Biochemist: The target's only tryptophan sits in a site built largely of helices. The target is a MarR family DNA-binding transcriptional regulator from Bacillales, with this sequence: MLLKEMDQAFTAAVSIGCTKLEILHHLHQNTELSQLELQRLLGLDGAAVTRHLKQLKQQQLISSRKQDQDKRFTLVSLTDIGKEELWKRTLKRRQFMEEMTSELSDSDIAALHTFIDRISDKIQ

The starting design is an 84-residue minibinder: NSGSGGEGRREAEKALLKAILQFLREFLEFYRVNREFKEARKRVKEEGEEGLEEIEETYSELAEAWIQAFKAFEQVEEAAEAVQ

In silico complex, binder last:
């Protein structure tokens, strides 16, 4: 099935998993976030976020600390290694896009936009 | 599945089509941002420091666009499973 082949290609293009990459991206955009803020941004429960953060911390991609005024709050930020990893993974995903679209012309892309819009209008 | 019969399957198929179209929109957005990133890299080679600011901005957009495309693809997978 084509869908299974696409899933394998997407996964191979990112080795670290999309959720972990999303965590790194949010930390890049916001400097430092609490675990609760990450739960809200990701739409995940606390156990899932904790598991991902533990793995990222083991890889030295993030660091954490307790907030001074409220020790219930764990604050998370990117390390320098984490910033480098986010950059490297983004470039690999760019290469993936280049490979997937290497034979498409600008007119093919424009036609695809038009096709999507026409079908979407009918479904609504 | 089994709760709705034909009506449920048709709703699932419609949801799958919507998910596929949304994925294609996000993929095309990723394509557009990737082209902006390529142009920003060319300008870094020609203009130096001014190009560096643009490349960092498009880098953030590229990362965000990919995340949205991948999340949309996950919705396609979920919708496809509901059809089966």
């Amino acid at each position: 099935m084509l869908l299974k082949e696409m899933d394998q290609a997407f996964t191979a293009a990112v080795s670290i998993g999309c959720t972990k990459l999303e965590i790194l991206h949010h930390l890049h955009q916001n400097t430092e976030l609490s675990q609760l803020e990450l739960q809200r941004l990701l739409g995940l429960d606390g156990a899932a976020v904790t598991r991902h953060l533990k793995q990222l911390k083991q890889q030295q991609l993030i660091s954490s600390r307790k907030q001074d005024q409220d020790k219930r709050f764990t604050l998370v930020s990117l390390t320098d290694i984490g910033k480098e990893e986010l950059w490297k993974r983004t470039l690999k995903r760019r290469q993936f896009m280049e490979e997937m679209t290497s034979e498409l012309s600008d007119s093919d892309i424009a036609a695809l936009h038009t096709f999507i819009d026409r079908i979407s209008d009918k479904i609504q | 599945n089994s709760g709705s019969g034909g009506e449920g399957r048709r709703e699932a198929e419609k949801a799958l089509l919507k998910a596929i179209l949304q994925f294609l929109r996000e993929f095309l957005e990723f394509y557009r941002v990737n082209r902006e990133f390529k142009e920003a890299r060319k300008r870094v080679k020609e203009e130096g420091e001014e190009g560096l600011e643009e490349i960092e901005e498009t880098y953030s957009e590229l990362a965000e666009a990919w995340i949205q495309a991948f999340k949309a693809f996950e919705q396609v997978e979920e919708a496809a499973e509901a059809v089966q």

How should I take the results?

Structural biologist: As presumably sensible guesses: every structure and effect on binding is computed, not measured. Each variant is compared with the parent, the best design so far.

Biochemist: What happens with binder Lys18 to His, Leu28 to Phe and Phe37 to Tyr?

Structural biologist: Predicted affinity is far lower. In the parent, Lys18 touches target Ile123, Leu28 nestles among target Ile109, Leu112 and His113, and Phe37 meets target Trp87, Leu91 and Arg94. The variant has no reliable placement. Crowding at position 28 is conceivable, but no single edit can be blamed.

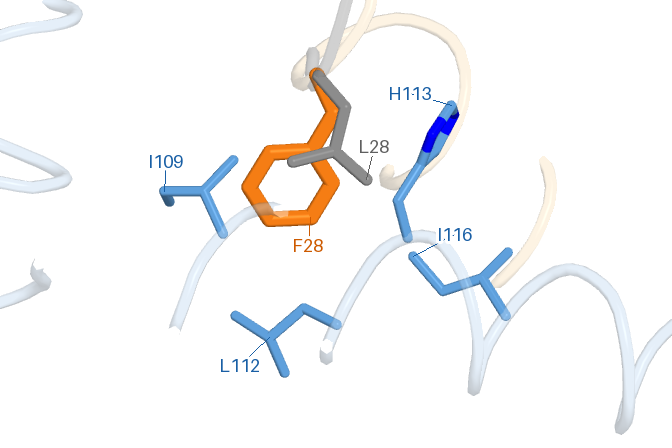
Binder Leu28 to Phe, with the old side chain gray, the new one orange, and target Ile109, Leu112, His113 and Ile116 blue. Each close-up shows one of several predicted models, with close polar atoms joined by dashes; the text goes by what most predictions agree on, which may be fewer bonds.

Biochemist: And binder Leu21 to Tyr?

Structural biologist: A predicted loss. This leucine on the binder's first helix lies against target Ile116, Ile119 and Ser120. Tyrosine may be too bulky or polar there, though the variant's pose is too uncertain to tell.

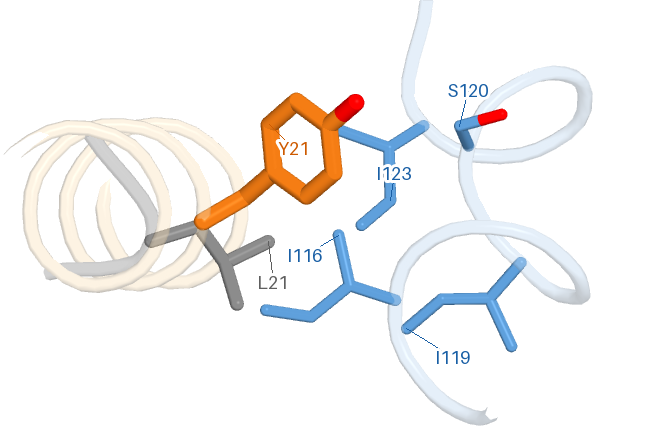
Binder Leu21 to Tyr beside target Ile116, Ile119, Ser120 and Ile123.

Biochemist: What about Glu77 to Leu, on the binder's second helix?

Structural biologist: Predicted affinity is about the same, so the parent stays. Leucine still touches target Asp7 and removes a pairing of negative charges, which apparently costs little.

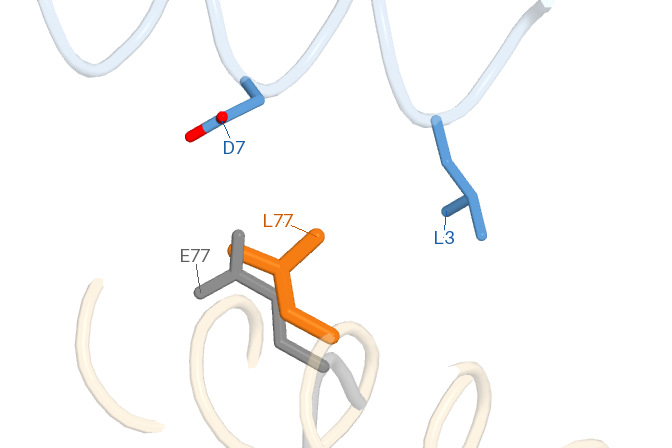
Binder Glu77 to Leu near target Leu3 and Asp7.

Biochemist: How does Ala63 to Ile fare?

Structural biologist: The modelled interaction gets stronger, and this becomes the parent. Alanine, on the second helix, reaches only target His25, while isoleucine also reaches target Leu21 and Leu86. Neighbouring contacts shift too, but the larger hydrophobic side chain probably helps by filling spare room.

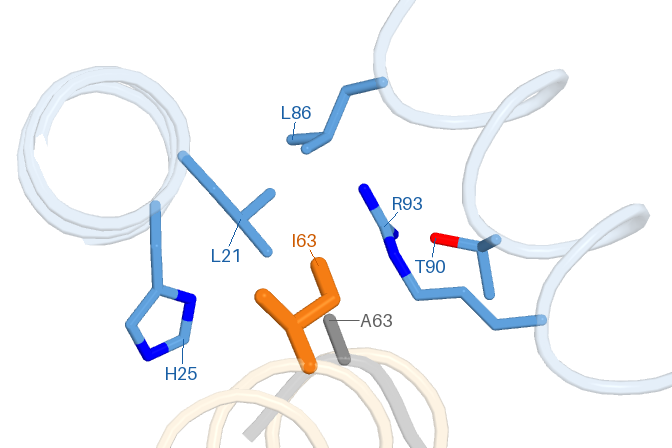
Binder Ala63 to Ile among target Leu21, His25, Leu86, Thr90 and Arg93.

Biochemist: What of Lys18 to Glu, Asn34 to Asp and Leu62 to Asn together?

Structural biologist: No real predicted change, and none is kept. Position 18 still touches target Ile123. Asp34 trades hydrogen bonds to target Arg94 and Glu98 for a salt bridge with that arginine, while Asn62 gives up most of leucine's packing against target Thr90 and Arg94. The effects may cancel, or each may be small.

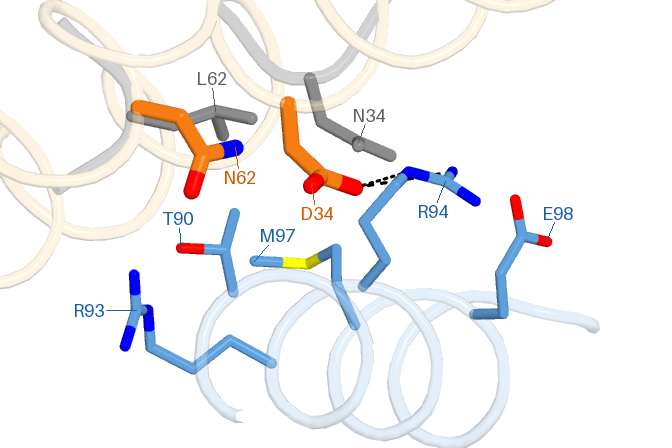
Binder Asn34 to Asp and Leu62 to Asn, with target Thr90, Arg93, Arg94, Met97 and Glu98.

Biochemist: And Leu17 to Phe, Phe27 to Asn and Tyr59 to Gln?

Structural biologist: A predicted gain, so all three pass into the new parent. Phe17 reaches target Ile119 as well as Ile123. Asn27 keeps target Met97, loses Phe96 and Met100, and hydrogen-bonds to target Arg93. Gln59 still touches target Trp87 but loses tyrosine's other contacts. Which edit drives the gain is unresolved.

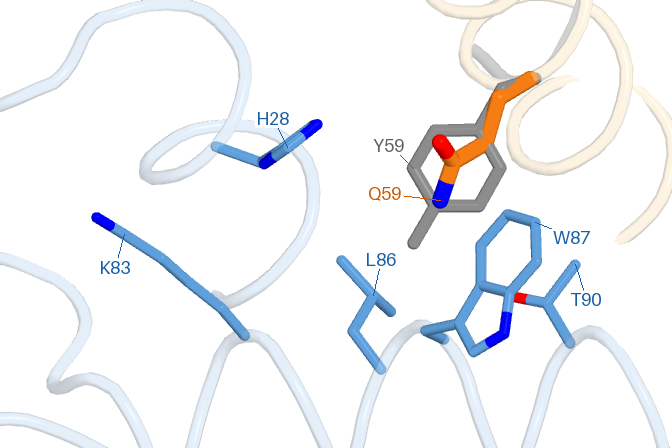
Binder Tyr59 to Gln near target His28, Leu86, Trp87 and Thr90.

Biochemist: What does Arg25 to Lys do?

Structural biologist: Predicted affinity holds steady, and arginine stays. Lysine still rests on target Ile116 but loses the salt bridge to target Asp117 and the hydrogen bond to Ser120. Those links may add little because water competes for them.

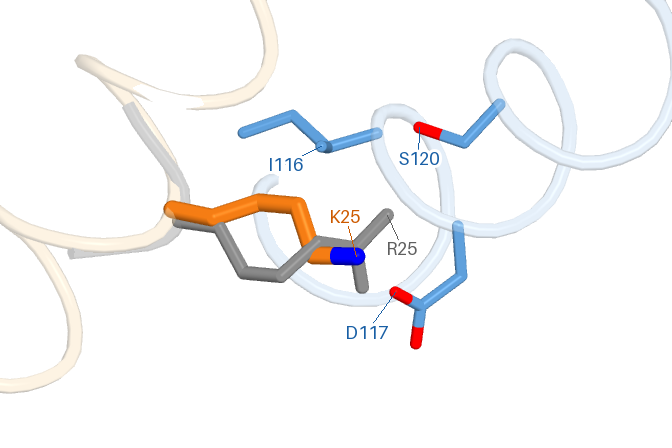
Binder Arg25 to Lys beside target Ile116, Asp117 and Ser120.

Biochemist: Leu28 to Val?

Structural biologist: The modelled interaction is much the same, so the parent stands. Valine meets the same target residues, Ile109, Leu112 and His113, suggesting that a smaller aliphatic side chain suffices.

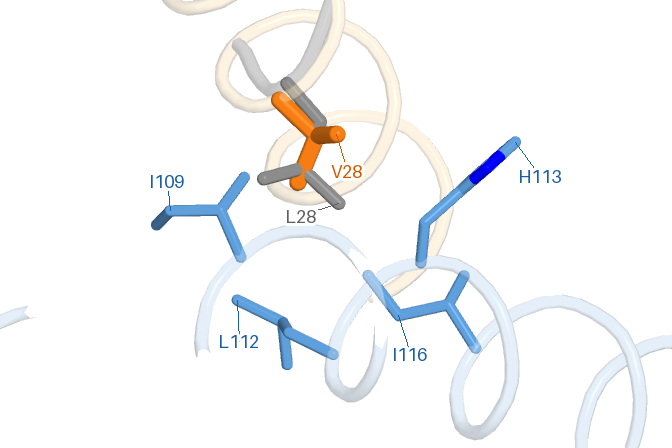
Binder Leu28 to Val among target Ile109, Leu112, His113 and Ile116.

Biochemist: And Leu28 to Glu?

Structural biologist: A large predicted loss. No dependable pose emerges, but leucine's surroundings are mostly hydrophobic, and stripping water from a carboxylate to bury it there is probably costly.

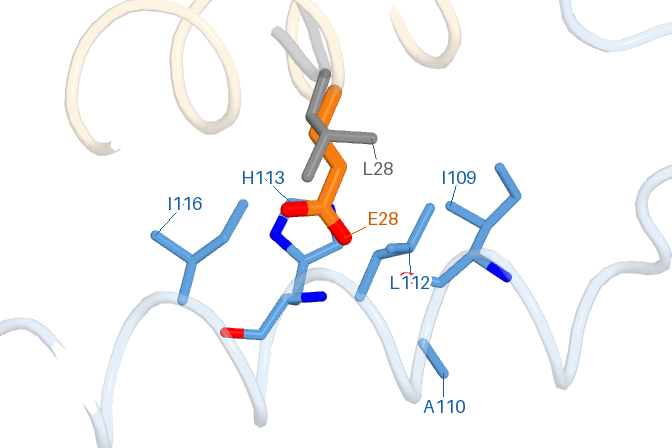
Binder Leu28 to Glu, overlaid on the parent's pose, with target Ile109, Leu112, His113 and Ile116.

Biochemist: How about Phe30 to Asp, Arg35 to Asn and Ser60 to Asn?

Structural biologist: The modelled interaction gets far weaker. In the parent, Phe30 lies against target Arg93, Arg94 and Met97, Arg35 pairs with target Asp106, and Ser60 hydrogen-bonds to target Gln29. The variant cannot be placed with confidence. I suspect the lost ring, but these edits come together.

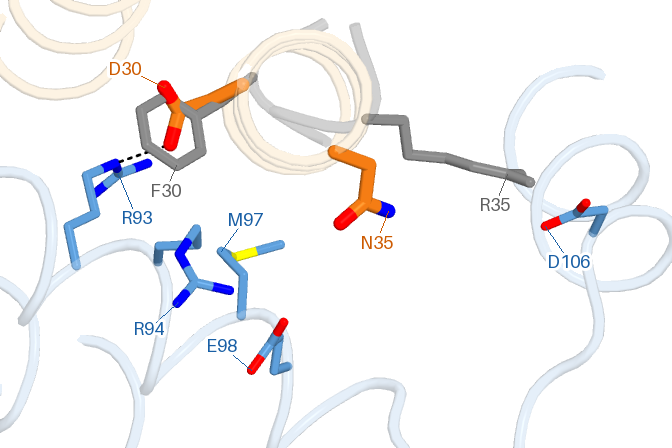
Binder Phe30 to Asp and Arg35 to Asn, with target Arg93, Arg94, Met97 and Asp106.

Biochemist: What about Phe30 to Leu alone?

Structural biologist: Predicted affinity is far lower. There is no trustworthy pose to inspect, but hydrophobicity alone seems insufficient. The broad ring probably covers the target's methionine and arginine stems in a way leucine cannot.

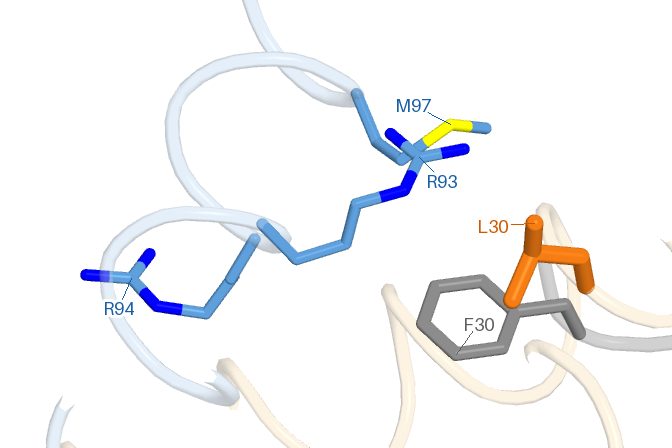
Binder Phe30 to Leu against target Arg93, Arg94 and Met97.

Biochemist: Tyr31 to Phe?

Structural biologist: The modelled interaction weakens, so tyrosine stays. Both rings touch target Met97, Thr101 and Ile109. The hydroxyl seems to matter, but the contacts do not show why.

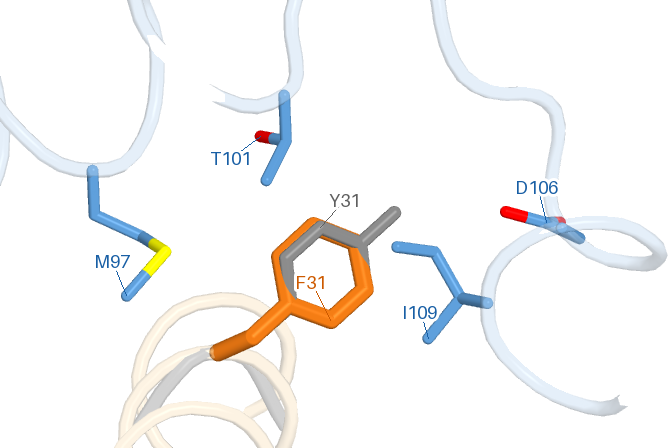
Binder Tyr31 to Phe near target Met97, Thr101, Asp106 and Ile109.

Biochemist: What comes of Arg35 to Leu?

Structural biologist: Essentially no predicted change, and the edit is dropped. The salt bridge to target Asp106 disappears and leucine finds no lasting partner, so that bridge looks dispensable.

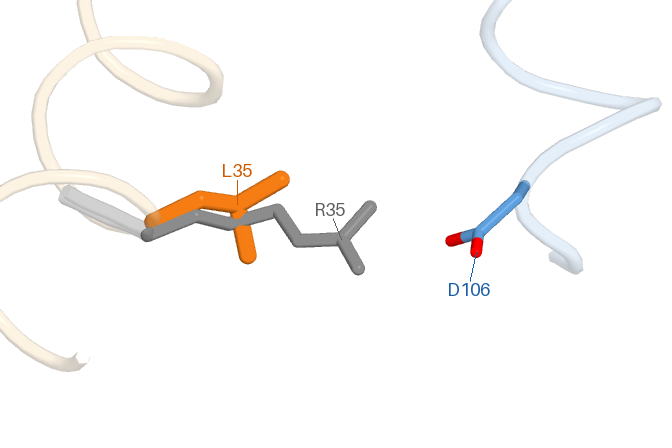
Binder Arg35 to Leu with target Asp106.

Biochemist: And Gln59 to Tyr, the starting residue?

Structural biologist: Predicted affinity is higher, making this the parent. Glutamine touches only target Trp87. Tyrosine also hydrogen-bonds to that tryptophan's backbone and contacts target His28 and Thr90, while binder Arg41 now meets the tryptophan too. A ring with a polar tip seems to suit this spot, so the earlier gain probably comes from Phe17, Asn27 or both, despite the glutamine.

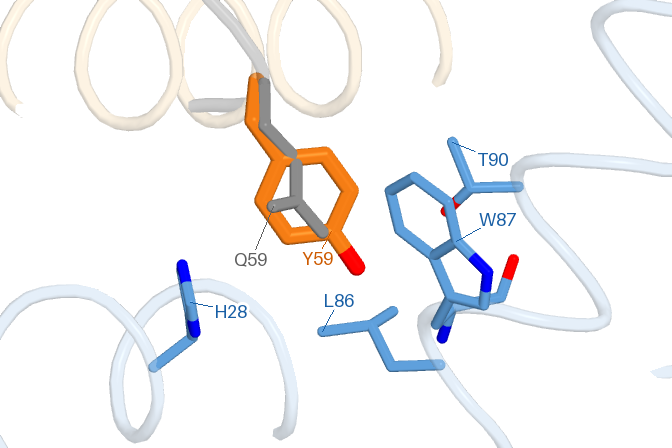
Binder Gln59 to Tyr among target His28, Leu86, Trp87 and Thr90.

Biochemist: How does Phe73 to Ala do?

Structural biologist: Predicted affinity barely moves, and the parent is retained. The ring lies on target Met6 and Asp7, whereas alanine only grazes the aspartate. Packing at this position, late in the second helix, appears to matter little.

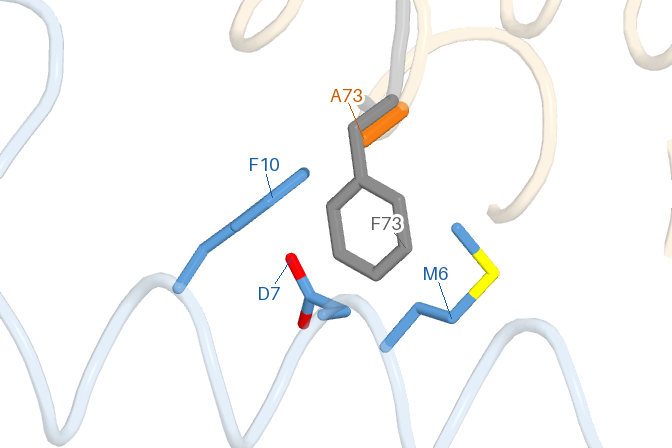
Binder Phe73 to Ala beside target Met6, Asp7 and Phe10.

Biochemist: Arg35 to His?

Structural biologist: The modelled interaction is about as strong, and arginine remains. Like leucine, histidine loses the bridge to target Asp106 and makes no consistent contact, again suggesting a tolerant position.

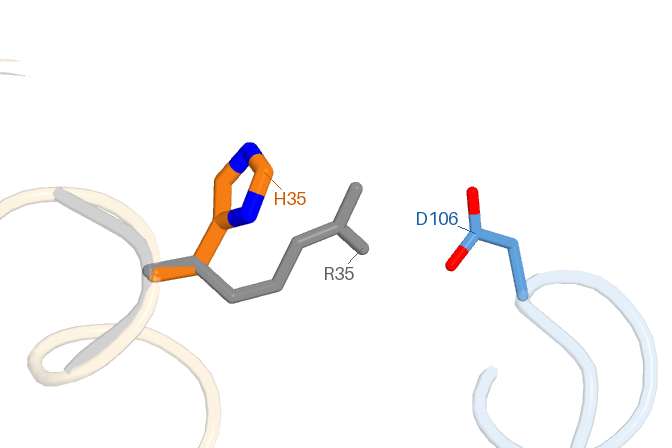
Binder Arg35 to His with target Asp106.

Biochemist: What about Trp66 to Leu?

Structural biologist: The predicted loss is large. From the second helix, tryptophan spans target Val14, Leu21, Arg89, Thr90 and Arg93. Of these, leucine keeps only Leu21 and Arg93, presumably leaving a wide pocket underfilled.

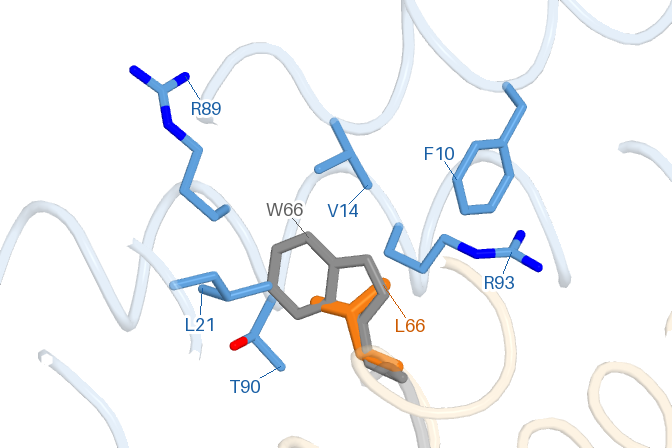
Binder Trp66 to Leu among target Phe10, Val14, Leu21, Arg89, Thr90 and Arg93.

Biochemist: Which design comes out best overall?

Structural biologist: The one carrying Leu17 to Phe, Phe27 to Asn and Ala63 to Ile, with Tyr59 restored. Its predicted affinity is far higher than the starting design's, and its interface is modelled with confidence: NSGSGGEGRREAEKALFKAILQFLRENLEFYRVNREFKEARKRVKEEGEEGLEEIEETYSELIEAWIQAFKAFEQVEEAAEAVQ

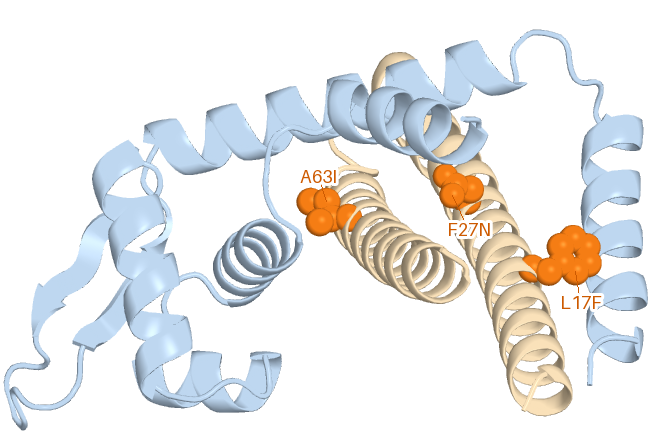
The whole final complex, with the target pale blue, the binder pale orange and the side chains that differ from the start as orange spheres.

Biochemist: So what does this target want from a binder?

Structural biologist: The predictions favor well-fitted hydrophobic packing from both binder helices. On the first, that means phenylalanine at 30 against target Arg93, Arg94 and Met97, tyrosine at 31, leucine at 21, and leucine or valine at 28. Binder Phe17 and Asn27 are favored as a pair, their separate shares unknown. On the second, it means tyrosine at 59 against target Trp87, isoleucine at 63 by target His25 and Leu86, and tryptophan at 66.

Binder positions 25, 35, 73 and 77 tolerate the edits seen here, so the salt bridges to target Asp106 and Asp117 look secondary. The predictions argue against shrinking binder Phe30 or Trp66 to leucine, removing the hydroxyl of Tyr31, or placing tyrosine at 21, glutamine at 59 or a negative charge at 28.